# Reshaping a minibinder against an archaeal ArsR-type protein

The starting design was an 81-residue minibinder that laid its second strand alongside a strand of its target, an HTH arsR-type domain-containing protein from Euryarchaeota. All structures and effects on binding described here were computed, and none was measured in an experiment.

Target sequence: MSDKESLMKLCKTLGRKKRVDVLDKLSSGSCRNVEIARTLDLDRTRVSEALSELTDARLVVKFERDAIIGEKHTLYVATPFGGEVLGISEKLGRLRESFPGTVLDFGDGVAYILKYYMEIDALEVAHETVMTRKGRKVSLEIMREPCEKKNCEITCDPIIKNVVRKFGKIDKYERGPVGGKCCFGVTFWYKEQKG

Starting design: MLSRVRIRIYRVDTDASGRETRRLVVRDTWNDDRPNIRDTAERLLRYPLGFVPDGPPGSGRYVRPDPANPGRRYEAEVESD

Binder residues V25, R27, T29, N31 and D33 made backbone hydrogen bonds along the target stretch from H127 to R133. Beside this seam, the binder's helix rested L44 and L49 against a target helix carrying A111, Y112 and Y116. At one end, binder residues R11 and R72 formed salt bridges with target E124.

Each round altered the parent sequence, meaning the best design up to that point, and was compared with it. Replacements always refer to the binder.

## The pairing strand and the helix beside it

Round 1 made the replacement R23K early in the second strand, where the arginine had only grazed target E124. Predicted binding stayed put, and the parent sequence was retained. The lysine found no lasting partner, which suggested that this position contributed little with either positive side chain.

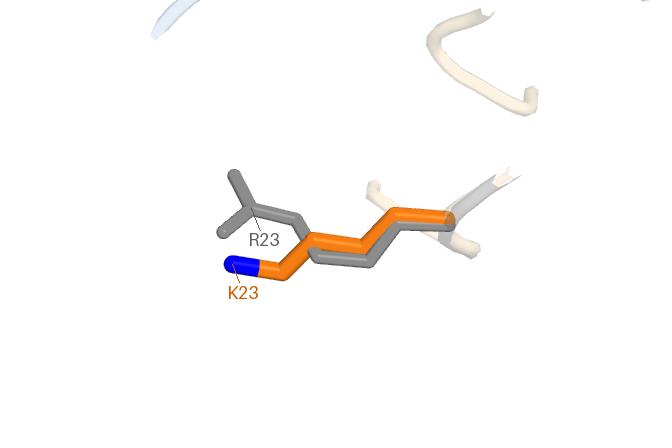
R23K, with no target residue near enough to draw; close-ups show the old side chain in gray, the new one in orange and target residues in blue. Each close-up shows one of several predicted models, with close polar atoms joined by dashes; only those that persist from model to model count as bonds in the text.

Round 2 combined D32S with R72M. Strand residue D32 had rested against target R133, while R72, on the fourth strand, had paired with target E124. The variant's engagement with the target likely remained steady, and it was set aside. S32 scarcely reached R133, and M72 made no stable contact. The R72 salt bridge thus seemed dispensable, perhaps because binder R11 also served E124.

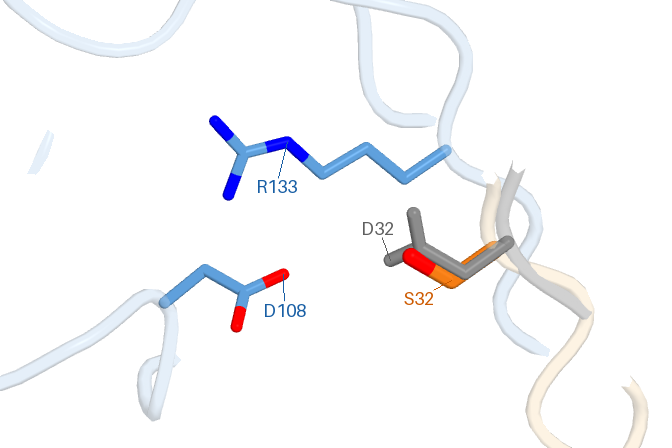
D32S near target D108 and R133, with the old binder laid onto the new pose.

Round 3 paired D32S with P48F, in the binder's helix, where the proline had no regular contact with the target. The pair likely made a tighter binder and became the parent sequence. The pose shifted, F48 settled against target Y112 and Y116, and S32 hydrogen-bonded to target D108, which lost its salt bridge to binder R34. An aromatic ring meeting tyrosines plausibly buried more surface than proline could, although neither replacement was tested alone.

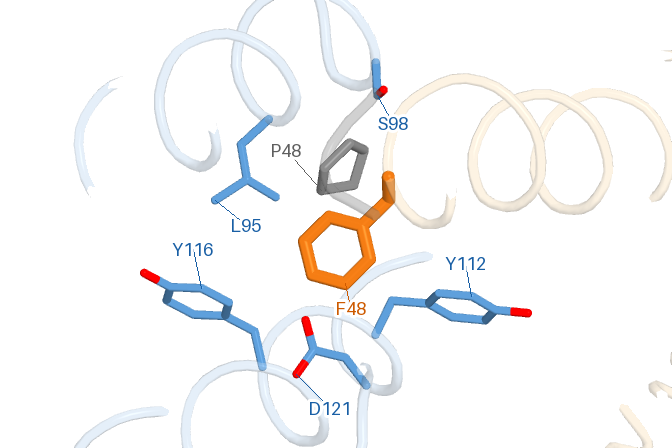
P48F among target L95, S98, Y112, Y116 and D121.

Round 4 introduced I37D and L44F in the binder's helix. I37 had brushed target D108, and L44 had lain against target F99 and Y112. The model left the interface about as strong as before, so neither was kept. D37 sat near the like charges of target D105 and D108, and F44 touched Y112. Binder W30 gained contacts while F48 and L49 lost theirs with Y112, so gains and losses may have cancelled.

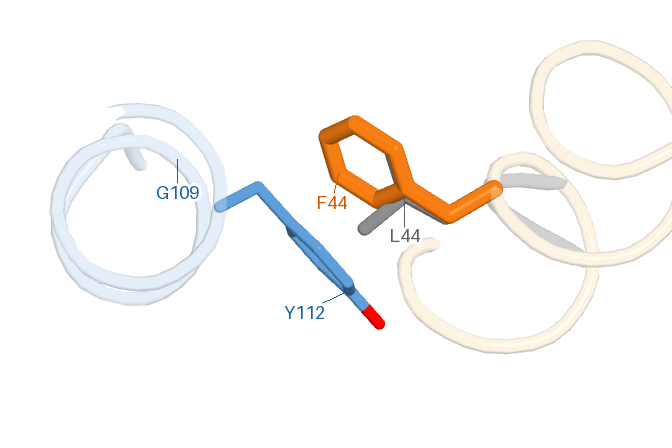
L44F beside target G109 and Y112, with the old binder laid onto the new pose.

Round 5 combined L44F with D33K. D33, in the loop after the pairing strand, had made a backbone hydrogen bond with target R133, leaned on K134 and hydrogen-bonded to the backbone of G135. Affinity probably sank far below that of the parent sequence, and the variant was dropped. F44 preserved the leucine's contacts, but K33 was left merely grazing R133. Since L44F had been tolerated in round 4, the lysine was the likelier cause: it could not accept a hydrogen bond as aspartate does, and it brought positive charge toward R133 and K134.

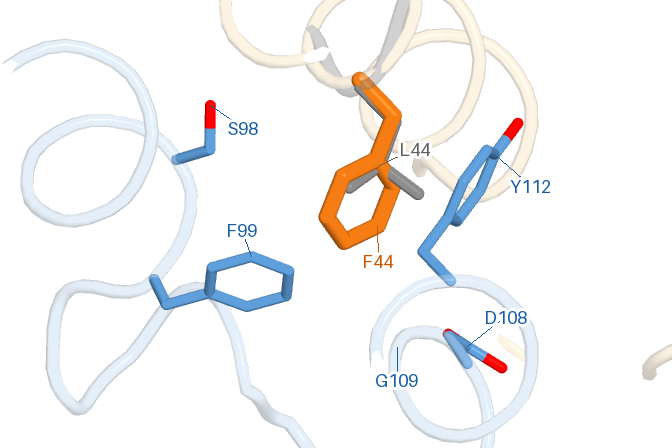
L44F with target S98, F99, D108, G109 and Y112.

## The surface around target Y112

Round 6 made W30F and L44Q. The tryptophan had reached from the pairing strand to target D108, Y112 and M131, and the leucine had touched F99 and Y112. Predicted binding went up, and both replacements entered the parent sequence. F30 lay against target A111, Y112 and M131, Q44 met F106 and Y112, and binder N31 regained a hydrogen bond to target T132. The smaller ring may have fitted better between the target's helix and strand, but the credit could not be divided.

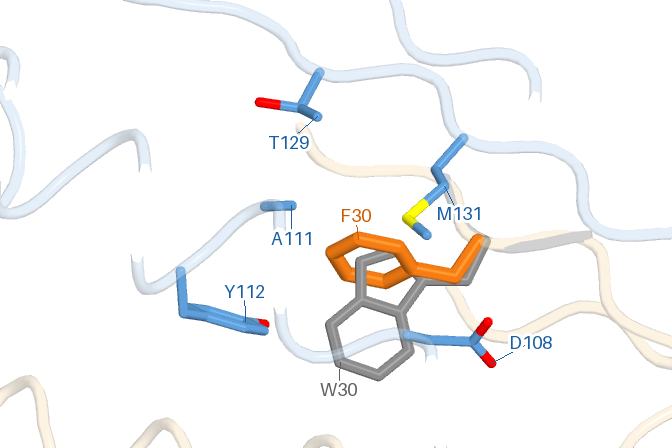
W30F among target D108, A111, Y112, T129 and M131.

Round 7 applied F30W, exchanging the ring that touched target A111, Y112 and M131, together with Y47E at a helix position lacking steady contact. The variant's engagement likely faded, and it was discarded. W30 again touched D108 in place of A111, while E47 only skimmed target T102. This agreed with a preference for phenylalanine at position 30, though the glutamate could also have been costly.

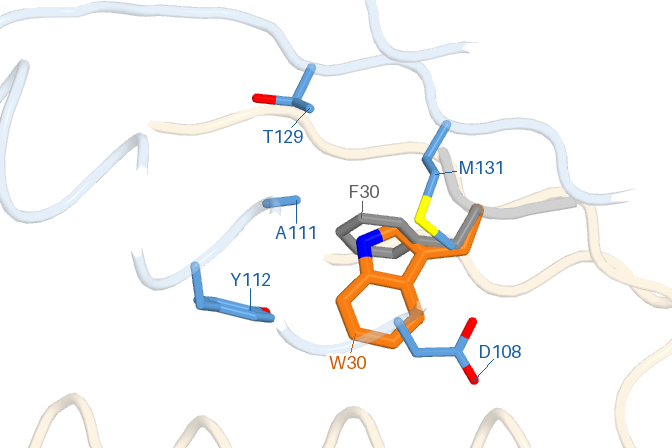
F30W among target D108, A111, Y112, T129 and M131.

## Along the seam and its margins

Round 8 joined R27E and D28A in the middle of the pairing strand. Besides its backbone bonds, R27 had formed a salt bridge with target E128, and D28 had paired with target K115 and hydrogen-bonded to T129. The replacements likely made a much looser binder and were rejected. The binder adopted a different pose, in which E27 kept the backbone bonds but faced the like charge of E128, and A28 hardly touched L114 and T129. Removing complementary charges at adjacent positions probably explained the size of the loss.

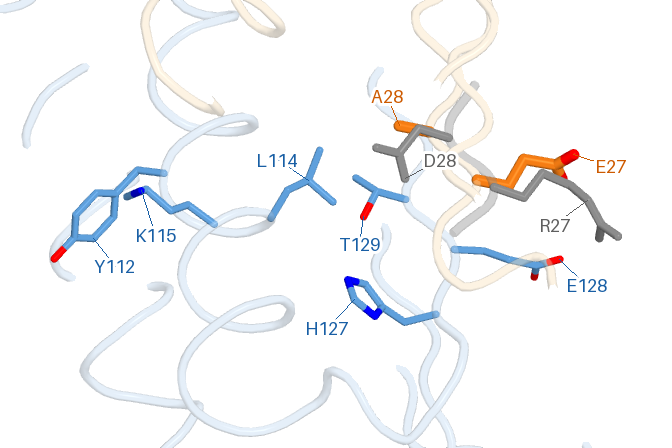
R27E and D28A near target Y112, L114, K115, H127, E128 and T129.

Round 9 tested D33E alone, lengthening the residue that held target R133, K134 and G135. According to the model, this weakened the interface, so aspartate stayed. E33 made the same contacts, and binder R34 even gained a salt bridge with target D105. The contacts did not explain the decline, though the extra methylene may have made the loop's geometry less favorable.

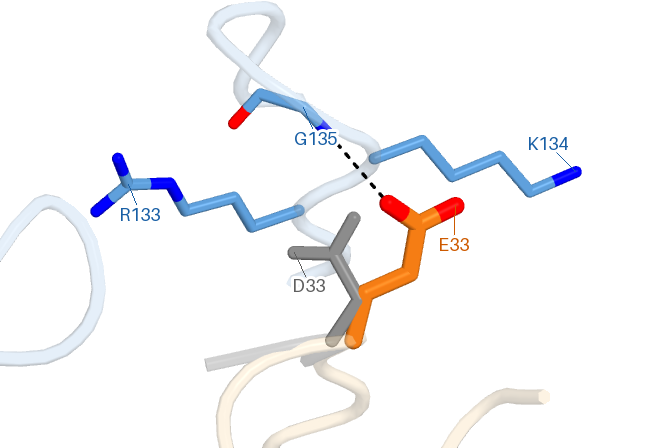
D33E beside target R133, K134 and G135.

Round 10 combined I37M, at the helix position that brushed target D108, with Y74I, where a fourth-strand tyrosine had rested on target L123. Affinity probably fell below that of the parent sequence, which was retained. M37 reached target F106 and I74 still touched L123, but binder F51 lost its contact with that leucine. These modest rearrangements did not identify which replacement was responsible.

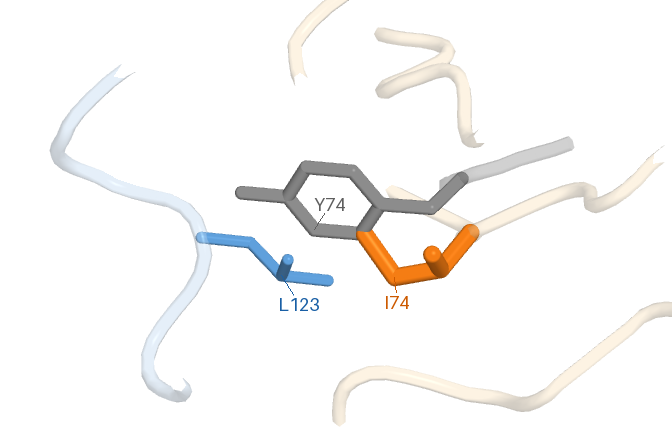
Y74I next to target L123.

Round 11 made V25K, at a strand position whose backbone bonded to target H127. Predicted binding held level, and the lysine was not adopted. The backbone bond survived, and binder V26 and L49 picked up contacts with target A122. A residue working mainly through its backbone could apparently accept a quite different side chain.

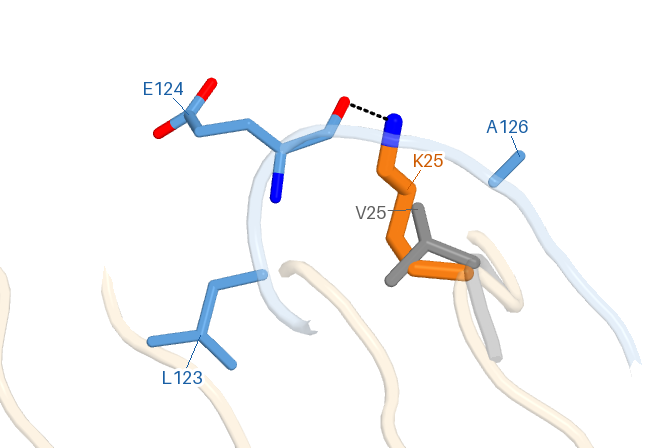
V25K near target L123, E124 and A126.

Round 12 brought together D28H and Y47D. D28 had engaged target K115 and T129, whereas Y47 had no steady partner. The variant's engagement likely diminished, and it was not kept. In a shifted pose, H28 touched target V110 and L114 and still hydrogen-bonded to T129, but the salt bridge was gone and binder F30 left Y112. D47 only skirted target P100 and G101. The new packing seemingly failed to repay the lost charge pair, although Y47D may have contributed.

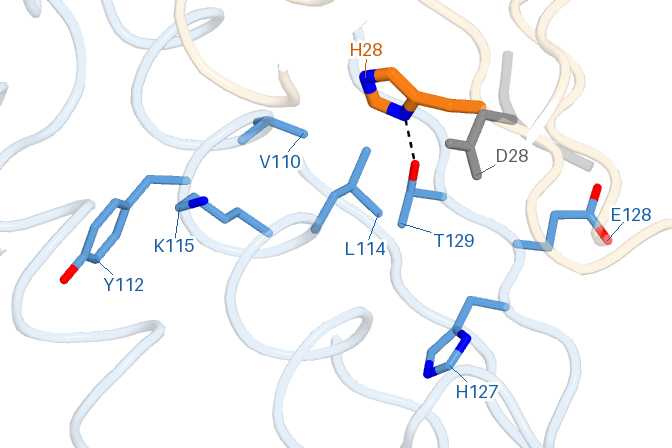
D28H among target V110, Y112, L114, K115, H127, E128 and T129.

Round 13 made F30L and R64Y. F30 had spanned target A111, Y112 and M131, while R64, on the third strand, had lightly touched D121, A122 and L123. The pair likely made a looser binder and was set aside. L30 retained only M131, and Y64 had no lasting contact. Leucine was probably too small to bridge the target's strand and helix, though its effect was not isolated.

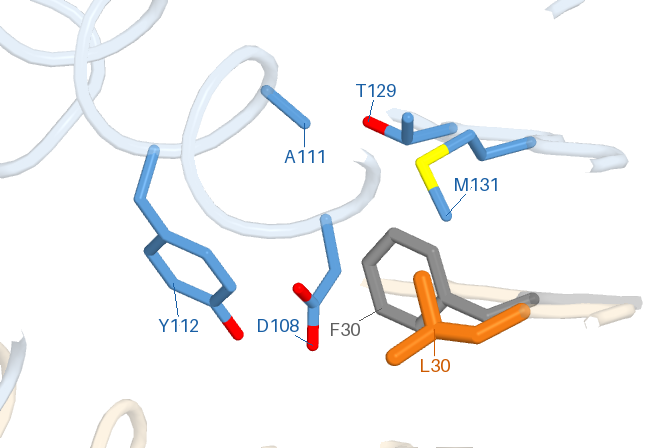
F30L with target D108, A111, Y112, T129 and M131.

## The two ends of the interface

Round 14 altered two loop residues with L2K and F51I. L2 had leaned on target K134 at one end of the seam, and F51 on target L123 at the other. The model indicated a weaker interface, and the parent sequence stood. Neither new side chain held a contact, and binder N31 lost its hydrogen bond to target T132. Lysine at position 2 may have been repelled by K134, while isoleucine had less reach than the ring it replaced.

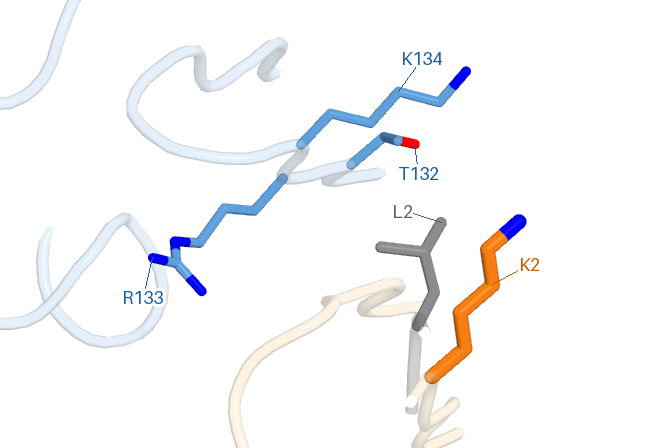
L2K near target T132, R133 and K134.

Round 15 combined S32N and D33G. S32 had hydrogen-bonded to target D108, and D33 had engaged R133, K134 and G135. Affinity probably dropped far below that of the parent sequence, and both replacements were discarded. The pose shifted, N32 bonded to the backbone of R133 instead, and G33 lost all steady contact. Together with rounds 5 and 9, this suggested that the short aspartate side chain secured this end of the seam.

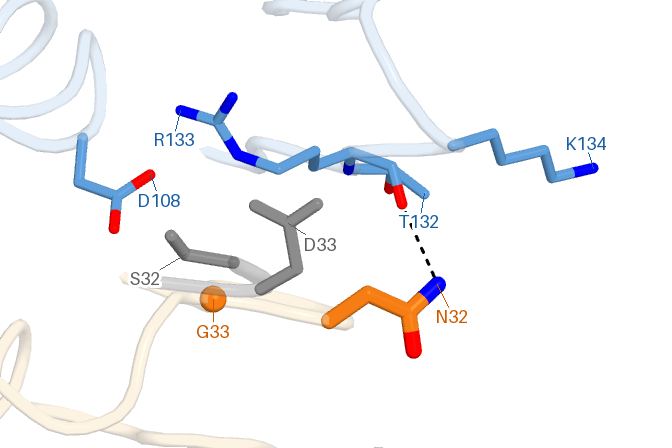
D33G and S32N near target D108, T132, R133 and K134, with the old binder laid onto the new pose.

## Side chains flanking the paired strands

Round 16 neutralized two charges with D28N and R34Q. D28 had paired with target K115, while loop residue R34 had lain against target R133 despite their like charges. Predicted binding went down, so the variant was dropped. N28 kept a hydrogen bond to T129 but no salt bridge, the pose shifted, and binder F30 again left Y112. Q34 still touched R133. Because asparagine nearly matches aspartate in shape, the result pointed to the charge at position 28, with any relief of repulsion at position 34 apparently insufficient.

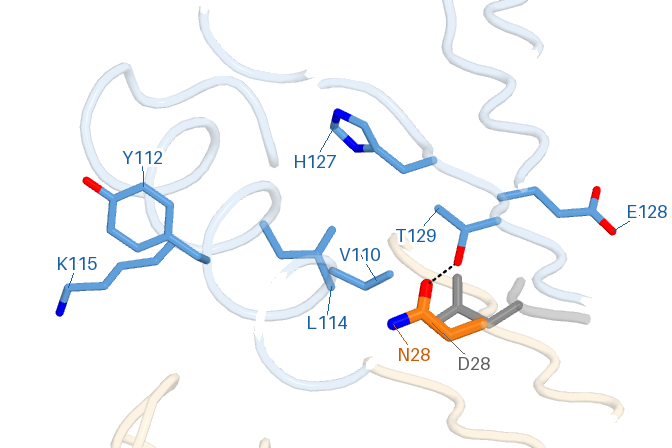
D28N among target V110, Y112, L114, K115, H127, E128 and T129.

Round 17 tested Y74G alone, removing the ring that rested on target L123. The variant's engagement likely intensified, and it became the parent sequence. G74 scarcely touched L123, and binder I9 and F51 lost contact with it. However, binder R11 now lay against that leucine, hydrogen-bonded to its backbone and formed a salt bridge with E124. Glycine probably cleared room for the arginine, something the bulky isoleucine of round 10 had not achieved.

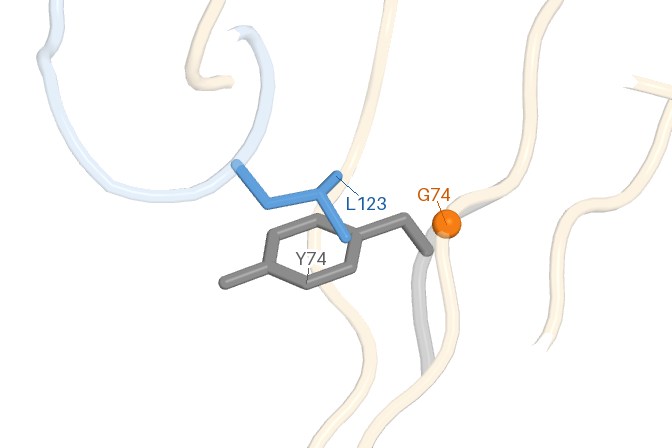
Y74G next to target L123.

Round 18 made R27H and D28S. R27 had rested against target E128, and D28 had held K115 and T129. The pair likely made a looser binder and was not retained. H27 kept the backbone bonds but left E128, while S28 kept only a hydrogen bond to T129. The pose shifted and binder F30 lost Y112, as in rounds 12 and 16, suggesting that D28 helped position the neighboring packing.

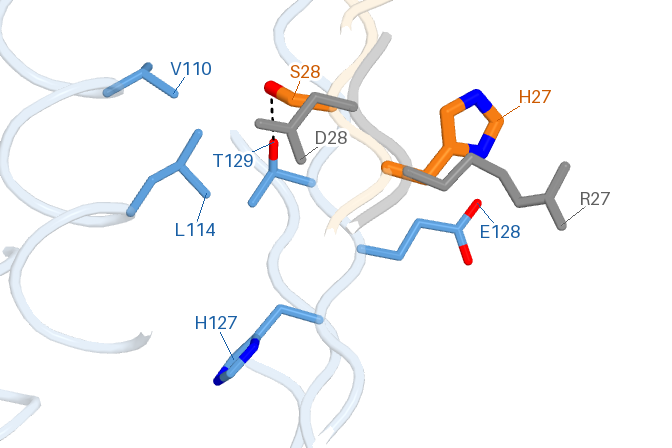
D28S and R27H near target V110, L114, H127, E128 and T129, with the old binder laid onto the new pose.

## What the predictions favored

The best design came from round 17 and carried W30F, D32S, L44Q, P48F and Y74G. Its interface was modelled with confidence, and its predicted binding was far better than that of the starting design.

Final design: MLSRVRIRIYRVDTDASGRETRRLVVRDTFNSDRPNIRDTAERQLRYFLGFVPDGPPGSGRYVRPDPANPGRRGEAEVESD

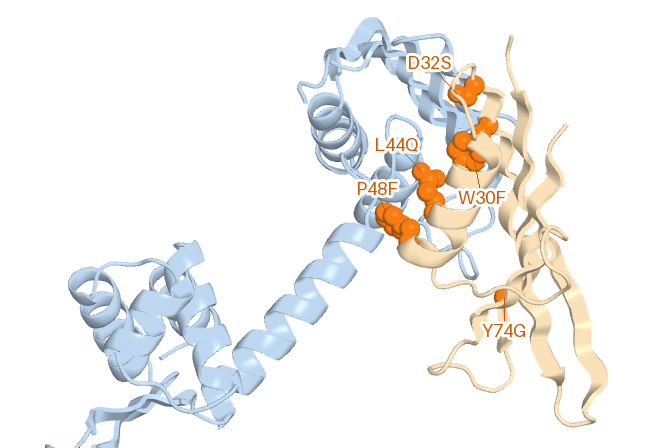
The whole final complex, with the target in pale blue, the binder in pale orange and side chains that differ from the start as orange spheres.

The predictions favored a binder strand paired along target H127 to R133 and secured by two aspartates. D28 complemented target K115 and T129, and every variant lacking it fared worse, although each carried a second replacement. D33 fitted the R133 to G135 segment, where even glutamate fell short. Arginine at position 27 suited the acidic E128.

Beside the seam, the modelled interface favored phenylalanine at position 30, bridging target Y112 and M131, and at position 48, against F99, Y112, I113 and Y116. Q44 and S32 accompanied these gains without being tested alone. Near target L123 and E124, glycine at position 74 was preferred, apparently to admit binder R11, while positions 23, 25 and 72 tolerated the changes tried.

The predictions argued against removing either aspartate, placing an acid opposite target E128 or a lysine beside R133 and K134, moving to a larger or smaller side chain at position 30, and crowding the approach to target L123.